User: The target is a nucleotidyltransferase domain-containing protein from a Candidatus Rokubacteria bacterium.

Target sequence: MSLSAPATTRARALERVREIIFQVLDDRDVRVYLFGSSVTGRVRRSSDIDVAIDPLHVHTFPSALLAELRERLEESEVPYDVDIVDLSVASPEIRARIEREGLLWRG

Starting nanobody, numbered sequentially along the chain: EVQLLESGGGLVQPGGSLRLSCAASGRNLYLFPMGWFRQAPGKGREFVATISLSGETTYYGDSVKGRFTISRDNSKNTAYLQMNSLRAEDTAVYYCAALHYLDGDYYDPKRYNYWGQGTQVTVSS

A model of the two together, with the target as the first chain:
């Protein structure tokens, strides 16, 4: 039984993005938020999927891991651009906004 | 942040069918995996069913497997529980619930972040 394609397509994309992120991060102590238009409800067909990561116990998030995450997401055939924000280097204002408005996926 | 409202409960004879609905407001339902739980008088909340964001993955409690079907229509911001072959032991208040992500603890009500008010289902012999 087929549901509305745009809503189902975005839901499937969110599930795939979450799956990839959790696979790459494995059991690391990293908090993950979904934020931006996905959470505010002002989604348009071309709207990005915005994800923030926050390493809880390390000074610097490994750049190779972040690059792998971005590469896996680009190769995933998810039909939306996925933006990854590293909260360990984000401004206090951006961090506070995401912590306030984001949907906590993990942590 | 998300408000859930159940409907469709009522009185039905054994062997009958009923469809429960769970309407979401405040946030889009497609952000959340969804579940149904039920609570009979004097008992804790019992896991009934859960469904992934896309609707492609479902889990059921052993007592309802084969008789109940969970589904969702993200375009209508609504989830459903189709209940067939109803029995007296299905009598309970049924709650819909949402969680942030689906994991191996989908059967545990403590994993669910948002809850509806419940709707009464009574199966009278």
């Amino acid at each position: 039984m087929s549901l509305s394609a745009p809503a189902t397509t975005r839901a499937r994309a969110l599930e795939r993005v979450r799956e990839i992120i959790f696979q790459v991060l494995d059991d690391r102590d990293v908090r993950v938020y979904l934020f931006g238009s996905s959470v505010t409800g002002r989604v348009r067909r071309s709207s990005d999927i915005d994800v923030a990561i926050d390493p809880l116990h390390v000074h610097t998030f490994p750049s190779a891991l972040l690059a792998e995450l971005r590469e896996r997401l680009e190769e995933s055939e998810v039909p939306y651009d996925v933006d990854i924000v590293d909260l360990s280097v984000a401004s206090p204002e951006i961090r506070a906004r995401i912590e306030r408005e984001g949907l906590l996926w993990r942590g | 942040e998300v408000q859930l409202l159940e409907s469709g409960g009522g009185l039905v004879q054994p062997g009958g069918s009923l469809r429960l609905s769970c309407a979401a407001s405040g946030r889009n339902l497609y952000l959340f995996p969804m579940g149904w739980f039920r609570q009979a008088p004097g008992k804790g909340r019992e896991f009934v069913a859960t469904i992934s964001l896309s609707g492609e993955t479902t889990y059921y409690g052993d007592s309802v497997k084969g008789r109940f079907t969970i589904s969702r229509d993200n375009s209508k911001n609504t989830a459903y529980l189709q209940m067939n072959s109803l029995r007296a032991e299905d009598t309970a208040v049924y709650y819909c619930a949402a969680l942030h992500y689906l994991d191996g603890d989908y059967y545990d009500p403590k994993r669910y972040n948002y809850w509806g008010q419940g709707t009464q289902v009574t199966v009278s012999s």

Reply: None of these binders has been made or tested, so every structure and binding effect is a prediction.

User: What happens with R27→W and S52→R in the nanobody?

Reply: Computed binding goes down. R27 in CDR1 only grazes the target's V39 and E101, while S52 in CDR2 hydrogen-bonds to the target's E15. The mutant has no reliable pose, so its contacts are unknown. Either larger side chain might be hard to accommodate.

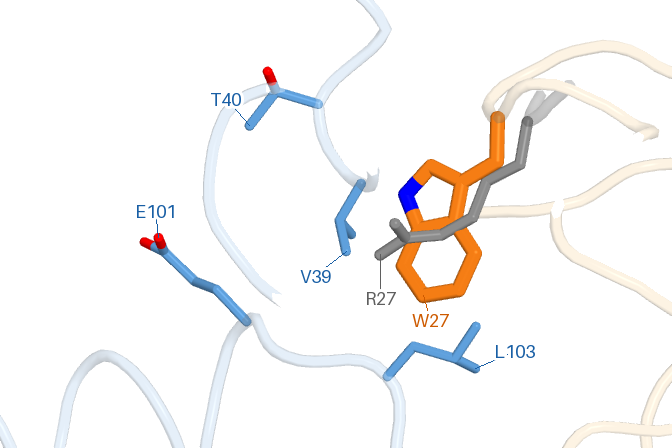
R27→W near target V39, T40, E101 and L103, with the old side chain gray, the new one orange and target residues blue. Here and below, any dashes link polar atoms that lie close in one sampled model; the description keeps to bonds found in a majority of the models.

User: What about S54→A with H100→W?

Reply: Predicted affinity decreases. In the starting design, S54 hydrogen-bonds to target E15 and rests against R12. H100, in CDR3, lies against target L103 and bonds to the L104 backbone. Alanine lacks the hydroxyl and tryptophan needs more room, but with no clear pose, neither can be singled out.

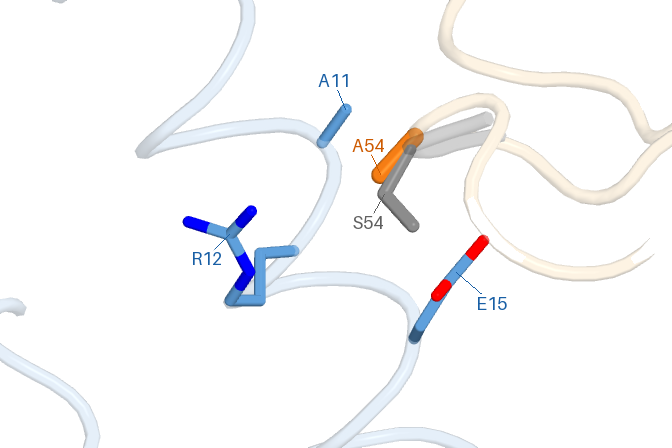
S54→A beside target A11, R12 and E15.

User: And Y30→E, S52→G and E56→D together?

Reply: They lower computed binding, and the placement becomes uncertain. The mutations remove a CDR1 ring lying on target R10 and L14, delete the hydroxyl that bonds to target E15, and shorten the acid that forms a salt bridge with target R12. Any of these could matter.

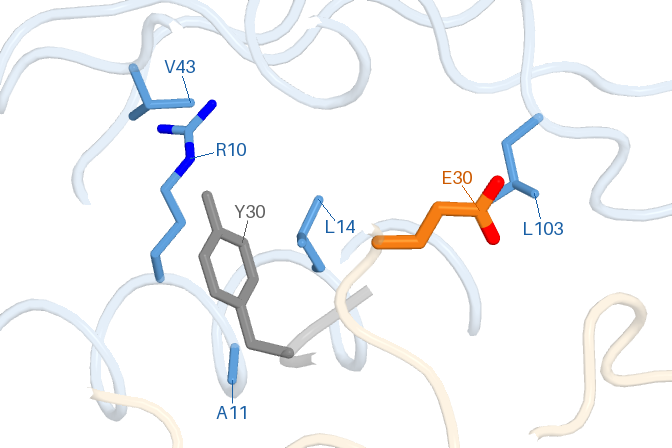
Y30→E overlaid on the earlier pose, near target R10, A11 and L14.

User: What does R27→S do alone?

Reply: Predicted affinity is essentially unchanged. Arginine's slight contact with target V39 and E101 gives way to no lasting contact, suggesting that it contributes little here. The starting design remains the current lead.

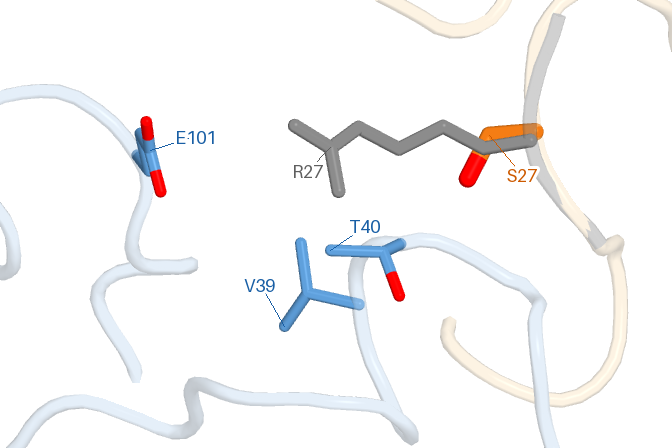
R27→S near target V39, T40 and E101.

User: How about P33→A, S54→D and L102→I?

Reply: Computed binding goes down, with no dependable pose. The nanobody's P33 and L102 only brush target R18, whereas S54 bonds to target E15. An aspartate there could repel that glutamate, though this mutant doesn't separate the three effects.

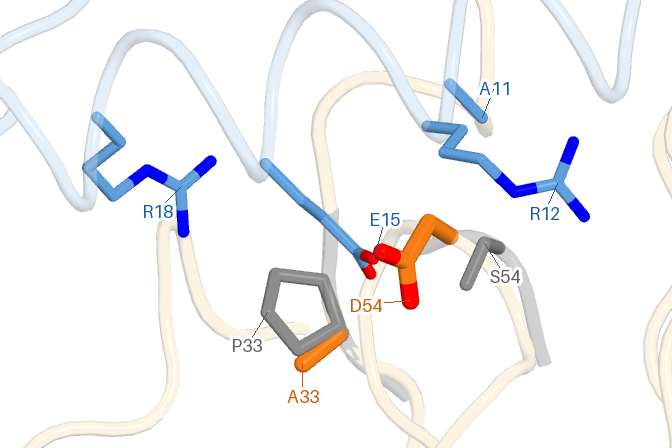
S54→D and P33→A overlaid on the earlier pose, with target R12, E15 and R18.

User: What if S52→G is the only mutation?

Reply: Predicted affinity decreases. Glycine cannot supply serine's side-chain hydrogen bond to target E15, and it may also loosen CDR2. The pose is unresolved, but a polar side chain seems useful here.

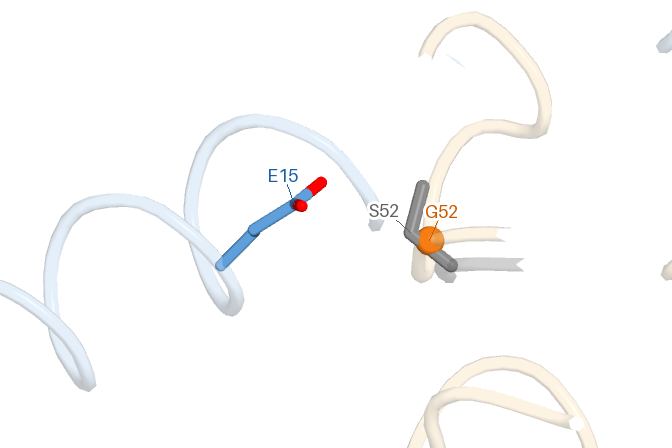
S52→G beside target E15.

User: And L102→Q?

Reply: This lowers computed binding and leaves the pose uncertain. Leucine makes only glancing contact with target R18, so the contacts don't explain the loss. It might help support CDR3.

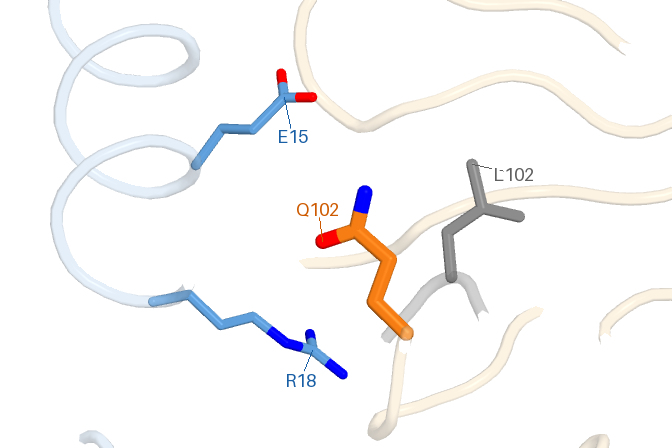
L102→Q near target E15 and R18.

User: What comes of N28→P with S52→N?

Reply: Predicted affinity increases, making this the current lead. N28 only grazes target G41, while proline lightly touches the stretch from S38 to G41 and may stiffen CDR1. N52 keeps the hydrogen bond to target E15 and also presses against it. Elsewhere, the nanobody's R27 gains a bond to the backbone of target E101, and S54 loses its backbone bond to E15. Either mutation could be responsible for the gain.

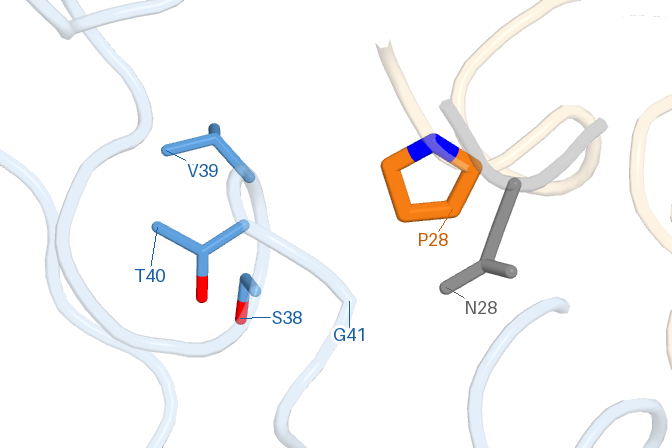
N28→P alongside target S38, V39, T40 and G41.

User: On that lead, what do Y30→R and Y101→H do?

Reply: Computed binding drops sharply, and no convincing pose remains. In the lead, Y30 covers target L14, and Y101 in CDR3 lies against target R18 and F22. Both surfaces plausibly suit a large aromatic ring better than a charged chain or a smaller, more polar ring.

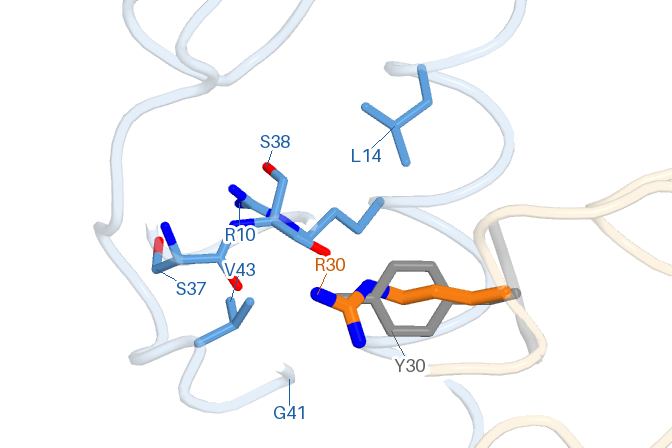
Y30→R overlaid on the earlier pose, near target R10, L14 and S38.

User: What about Y30→R paired with R27→N?

Reply: Predicted affinity decreases steeply, without a clear pose. The lead's R27 bonds to the backbone of target E101 and G102 and rests on L103, a reach asparagine probably lacks. Y30's ring on target L14 is also removed. Both mutants containing R30 fare badly, perhaps because it brings positive charge near target R10, but neither isolates it.

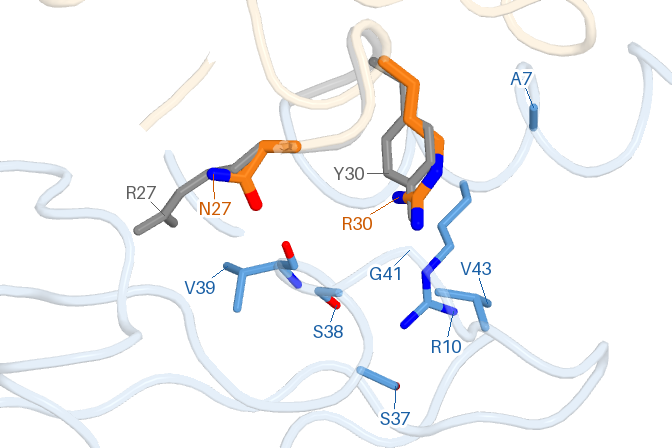
Y30→R and R27→N overlaid on the earlier pose, near target R10, S38 and V39.

User: How does L53→K fare?

Reply: Computed binding goes down a long way. L53 in CDR2 sits against target A11 and E15, and its backbone bonds to E15. Lysine might seem a good partner for that acid, but the mutant has no trustworthy pose. The site probably needs leucine's nonpolar bulk against the helix.

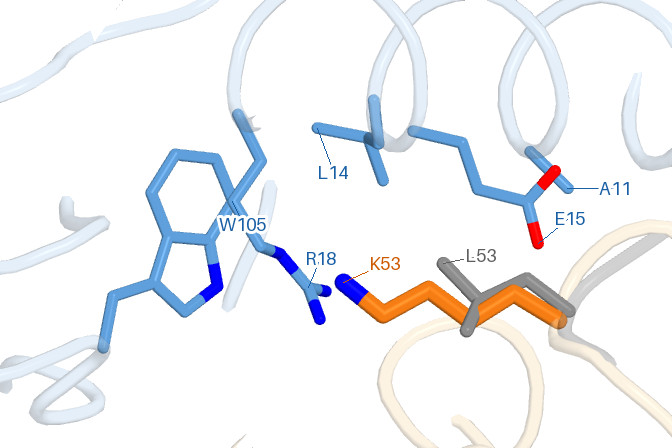
L53→K overlaid on the earlier pose, with target A11, L14, E15 and R18.

User: And P28→F with Y30→F?

Reply: There is a large decrease in predicted affinity, and the pose is undefined. P28 lightly touches the target's S38 to G41, and Y30 lies on L14. Replacing proline with a bulky ring is the more drastic mutation, since position 30 loses only a hydroxyl, but that attribution is an inference.

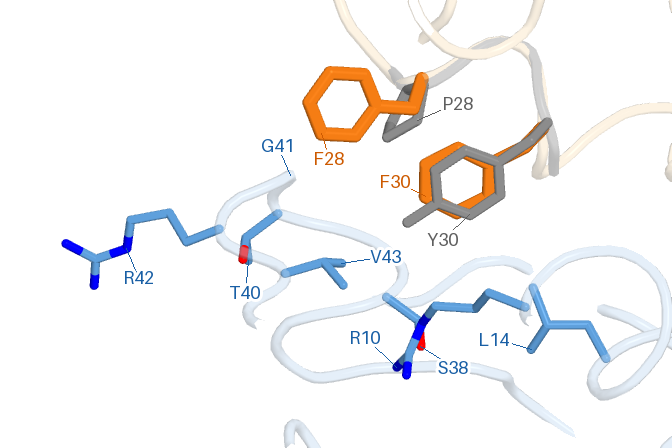
Y30→F and P28→F near target R10, L14, T40 and G41.

User: What happens with N52→S, E56→Y and L102→M?

Reply: Computed binding falls substantially, with no reliable placement. N52's close fit against target E15 is given up, and tyrosine cannot reproduce E56's salt bridge to target R12. L102 only skims target R18. The lost charge pair is a plausible cause, though unproven.

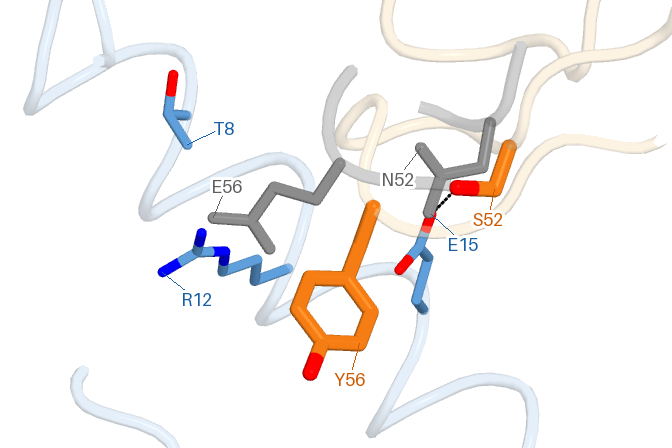
E56→Y and N52→S with target T8, R12 and E15.

User: What does H100→P do?

Reply: Predicted affinity increases, and this mutant becomes the current lead. Histidine's hydrogen bond to the backbone of target L104 disappears, and proline only brushes L104 and W105. The contacts don't account for the gain. Proline may hold CDR3 in a shape that suits the target.

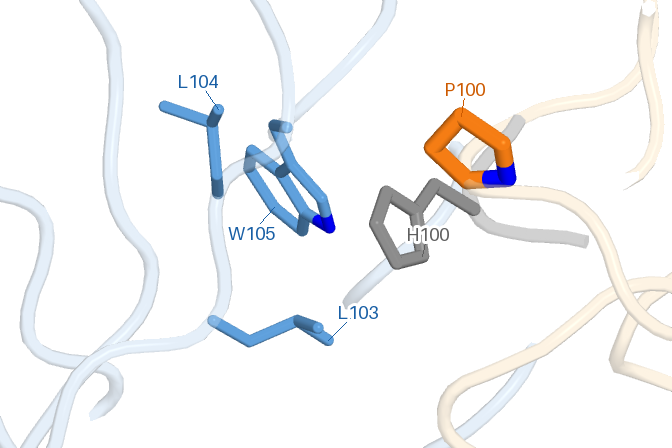
H100→P beside target L103, L104 and W105.

User: How about L53→V?

Reply: Computed binding goes down sharply. Valine still contacts target A11 and E15, but the backbone hydrogen bond to E15 seen with leucine is absent. Its shorter, beta-branched side chain may seat the loop differently. Taken with the lysine mutant, this suggests that both shape and nonpolar character matter.

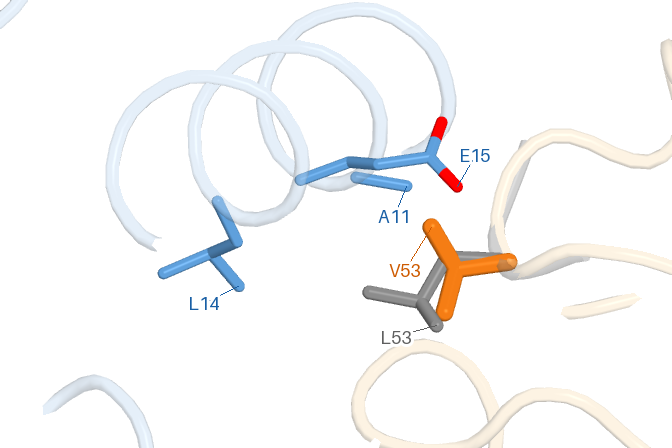
L53→V against target A11, L14 and E15.

User: And the reversal P28→N?

Reply: It decreases predicted affinity. The lead's proline sits against target G41, which asparagine only grazes. Y30 gains contact with target R10, but the nanobody's L31 loses contact with target L103. Proline therefore appears to help in its own right, perhaps by positioning its CDR1 neighbors, and it stays.

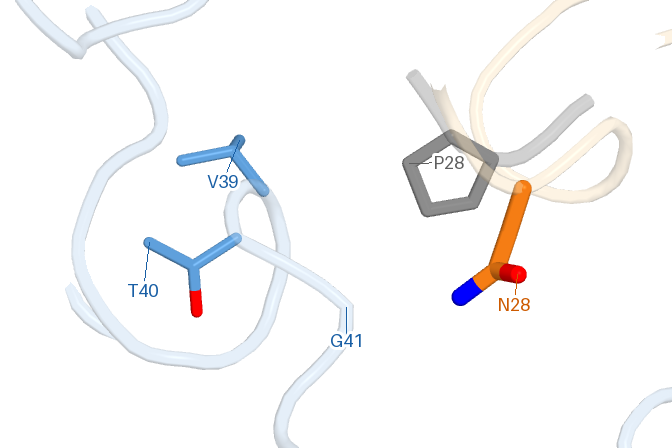
P28→N near target V39, T40 and G41.

User: What about Y30→F, P33→A and D105→R?

Reply: Computed binding goes up, and all three carry into the current lead. Y30 lies on target L14 and bonds to the S38 backbone. Phenylalanine gives up that bond and rests on both R10 and L14. Nanobody positions 33 and 105 have no lasting target contact before or after, so any effect from them is probably indirect.

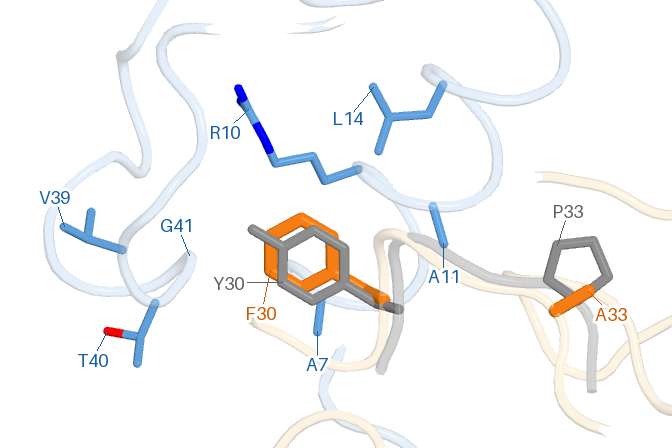
Y30→F and P33→A, with target R10, L14, V39 and G41.

User: What if F30→Y restores the hydroxyl?

Reply: Predicted affinity stays about level, so the lead keeps F30. Both rings lie on target R10 and L14, and tyrosine also reaches A7. The ring seems to matter more than the hydroxyl. This points to P33→A, D105→R or both as the source of the preceding gain, although the contacts don't show how.

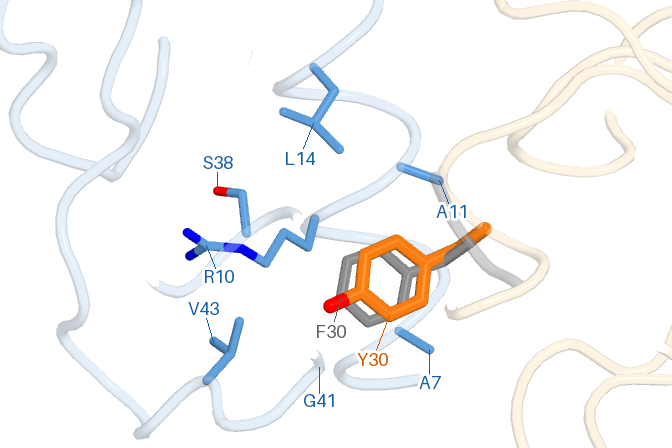
F30→Y near target A7, R10 and L14.

User: And L31→V?

Reply: Computed binding goes up, giving a new lead. L31 in CDR1 contacts target L103, while valine keeps that contact and adds L34 and S38. The more compact side chain probably nestles better into this largely nonpolar patch.

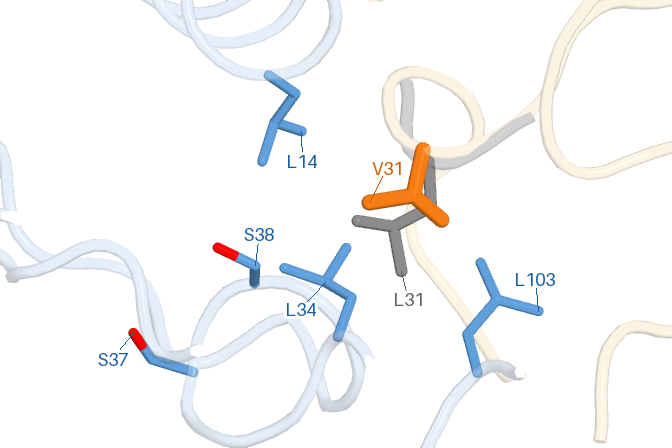
L31→V among target L34, S38 and L103.

User: Which design is best overall?

Reply: The L31→V mutant, which also carries N28→P, Y30→F, P33→A, S52→N, H100→P and D105→R. Its predicted affinity is far higher than the starting design's, and its interface is confidently modelled.

Its sequence is: EVQLLESGGGLVQPGGSLRLSCAASGRPLFVFAMGWFRQAPGKGREFVATINLSGETTYYGDSVKGRFTISRDNSKNTAYLQMNSLRAEDTAVYYCAALPYLDGRYYDPKRYNYWGQGTQVTVSS

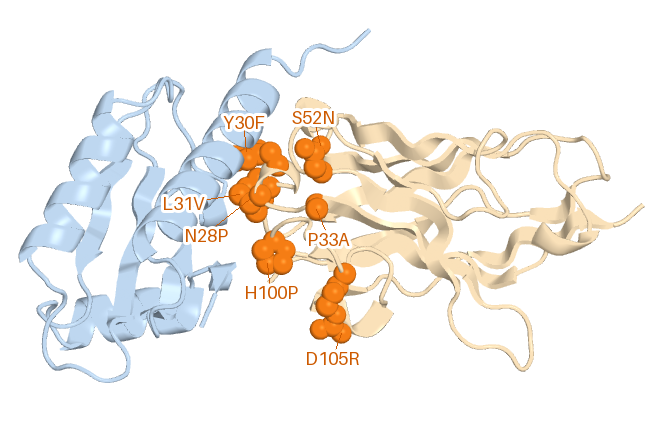
The whole final complex, with the target pale blue, the nanobody pale orange and side chains that differ from the start shown as orange spheres.

User: So what does this target want from a binder?

Reply: The predictions favor a shaped, mostly nonpolar CDR1. That means proline at 28 against target V39 and G41, phenylalanine or tyrosine at 30 over R10 and L14, and a compact valine at 31 among L34, S38 and L103. The nanobody's F32 also rests on target L103, and R27 bonds to the backbone of target E101, although serine is tolerated at 27 in the starting design.

In CDR2, they favor a hydrogen-bonding side chain at 52 for target E15, asparagine in the best design, and leucine at 53 against A11 and E15. E56 pairs with target R12. In CDR3, P100 lies on target L103, and the ring of Y101 covers R18, F22 and W105. The evidence for needing E56 and Y101 is weaker, since they change only in combined mutants.

The clearest things to avoid are lysine or valine at 53, glycine at 52, asparagine at 28 and glutamine at 102. Charged residues at 30 and a bulky ring at 28 also look unfavorable, though neither appears alone. Not every hydrogen bond needs preserving, as computed binding rises when position 100 trades one for a rigid proline.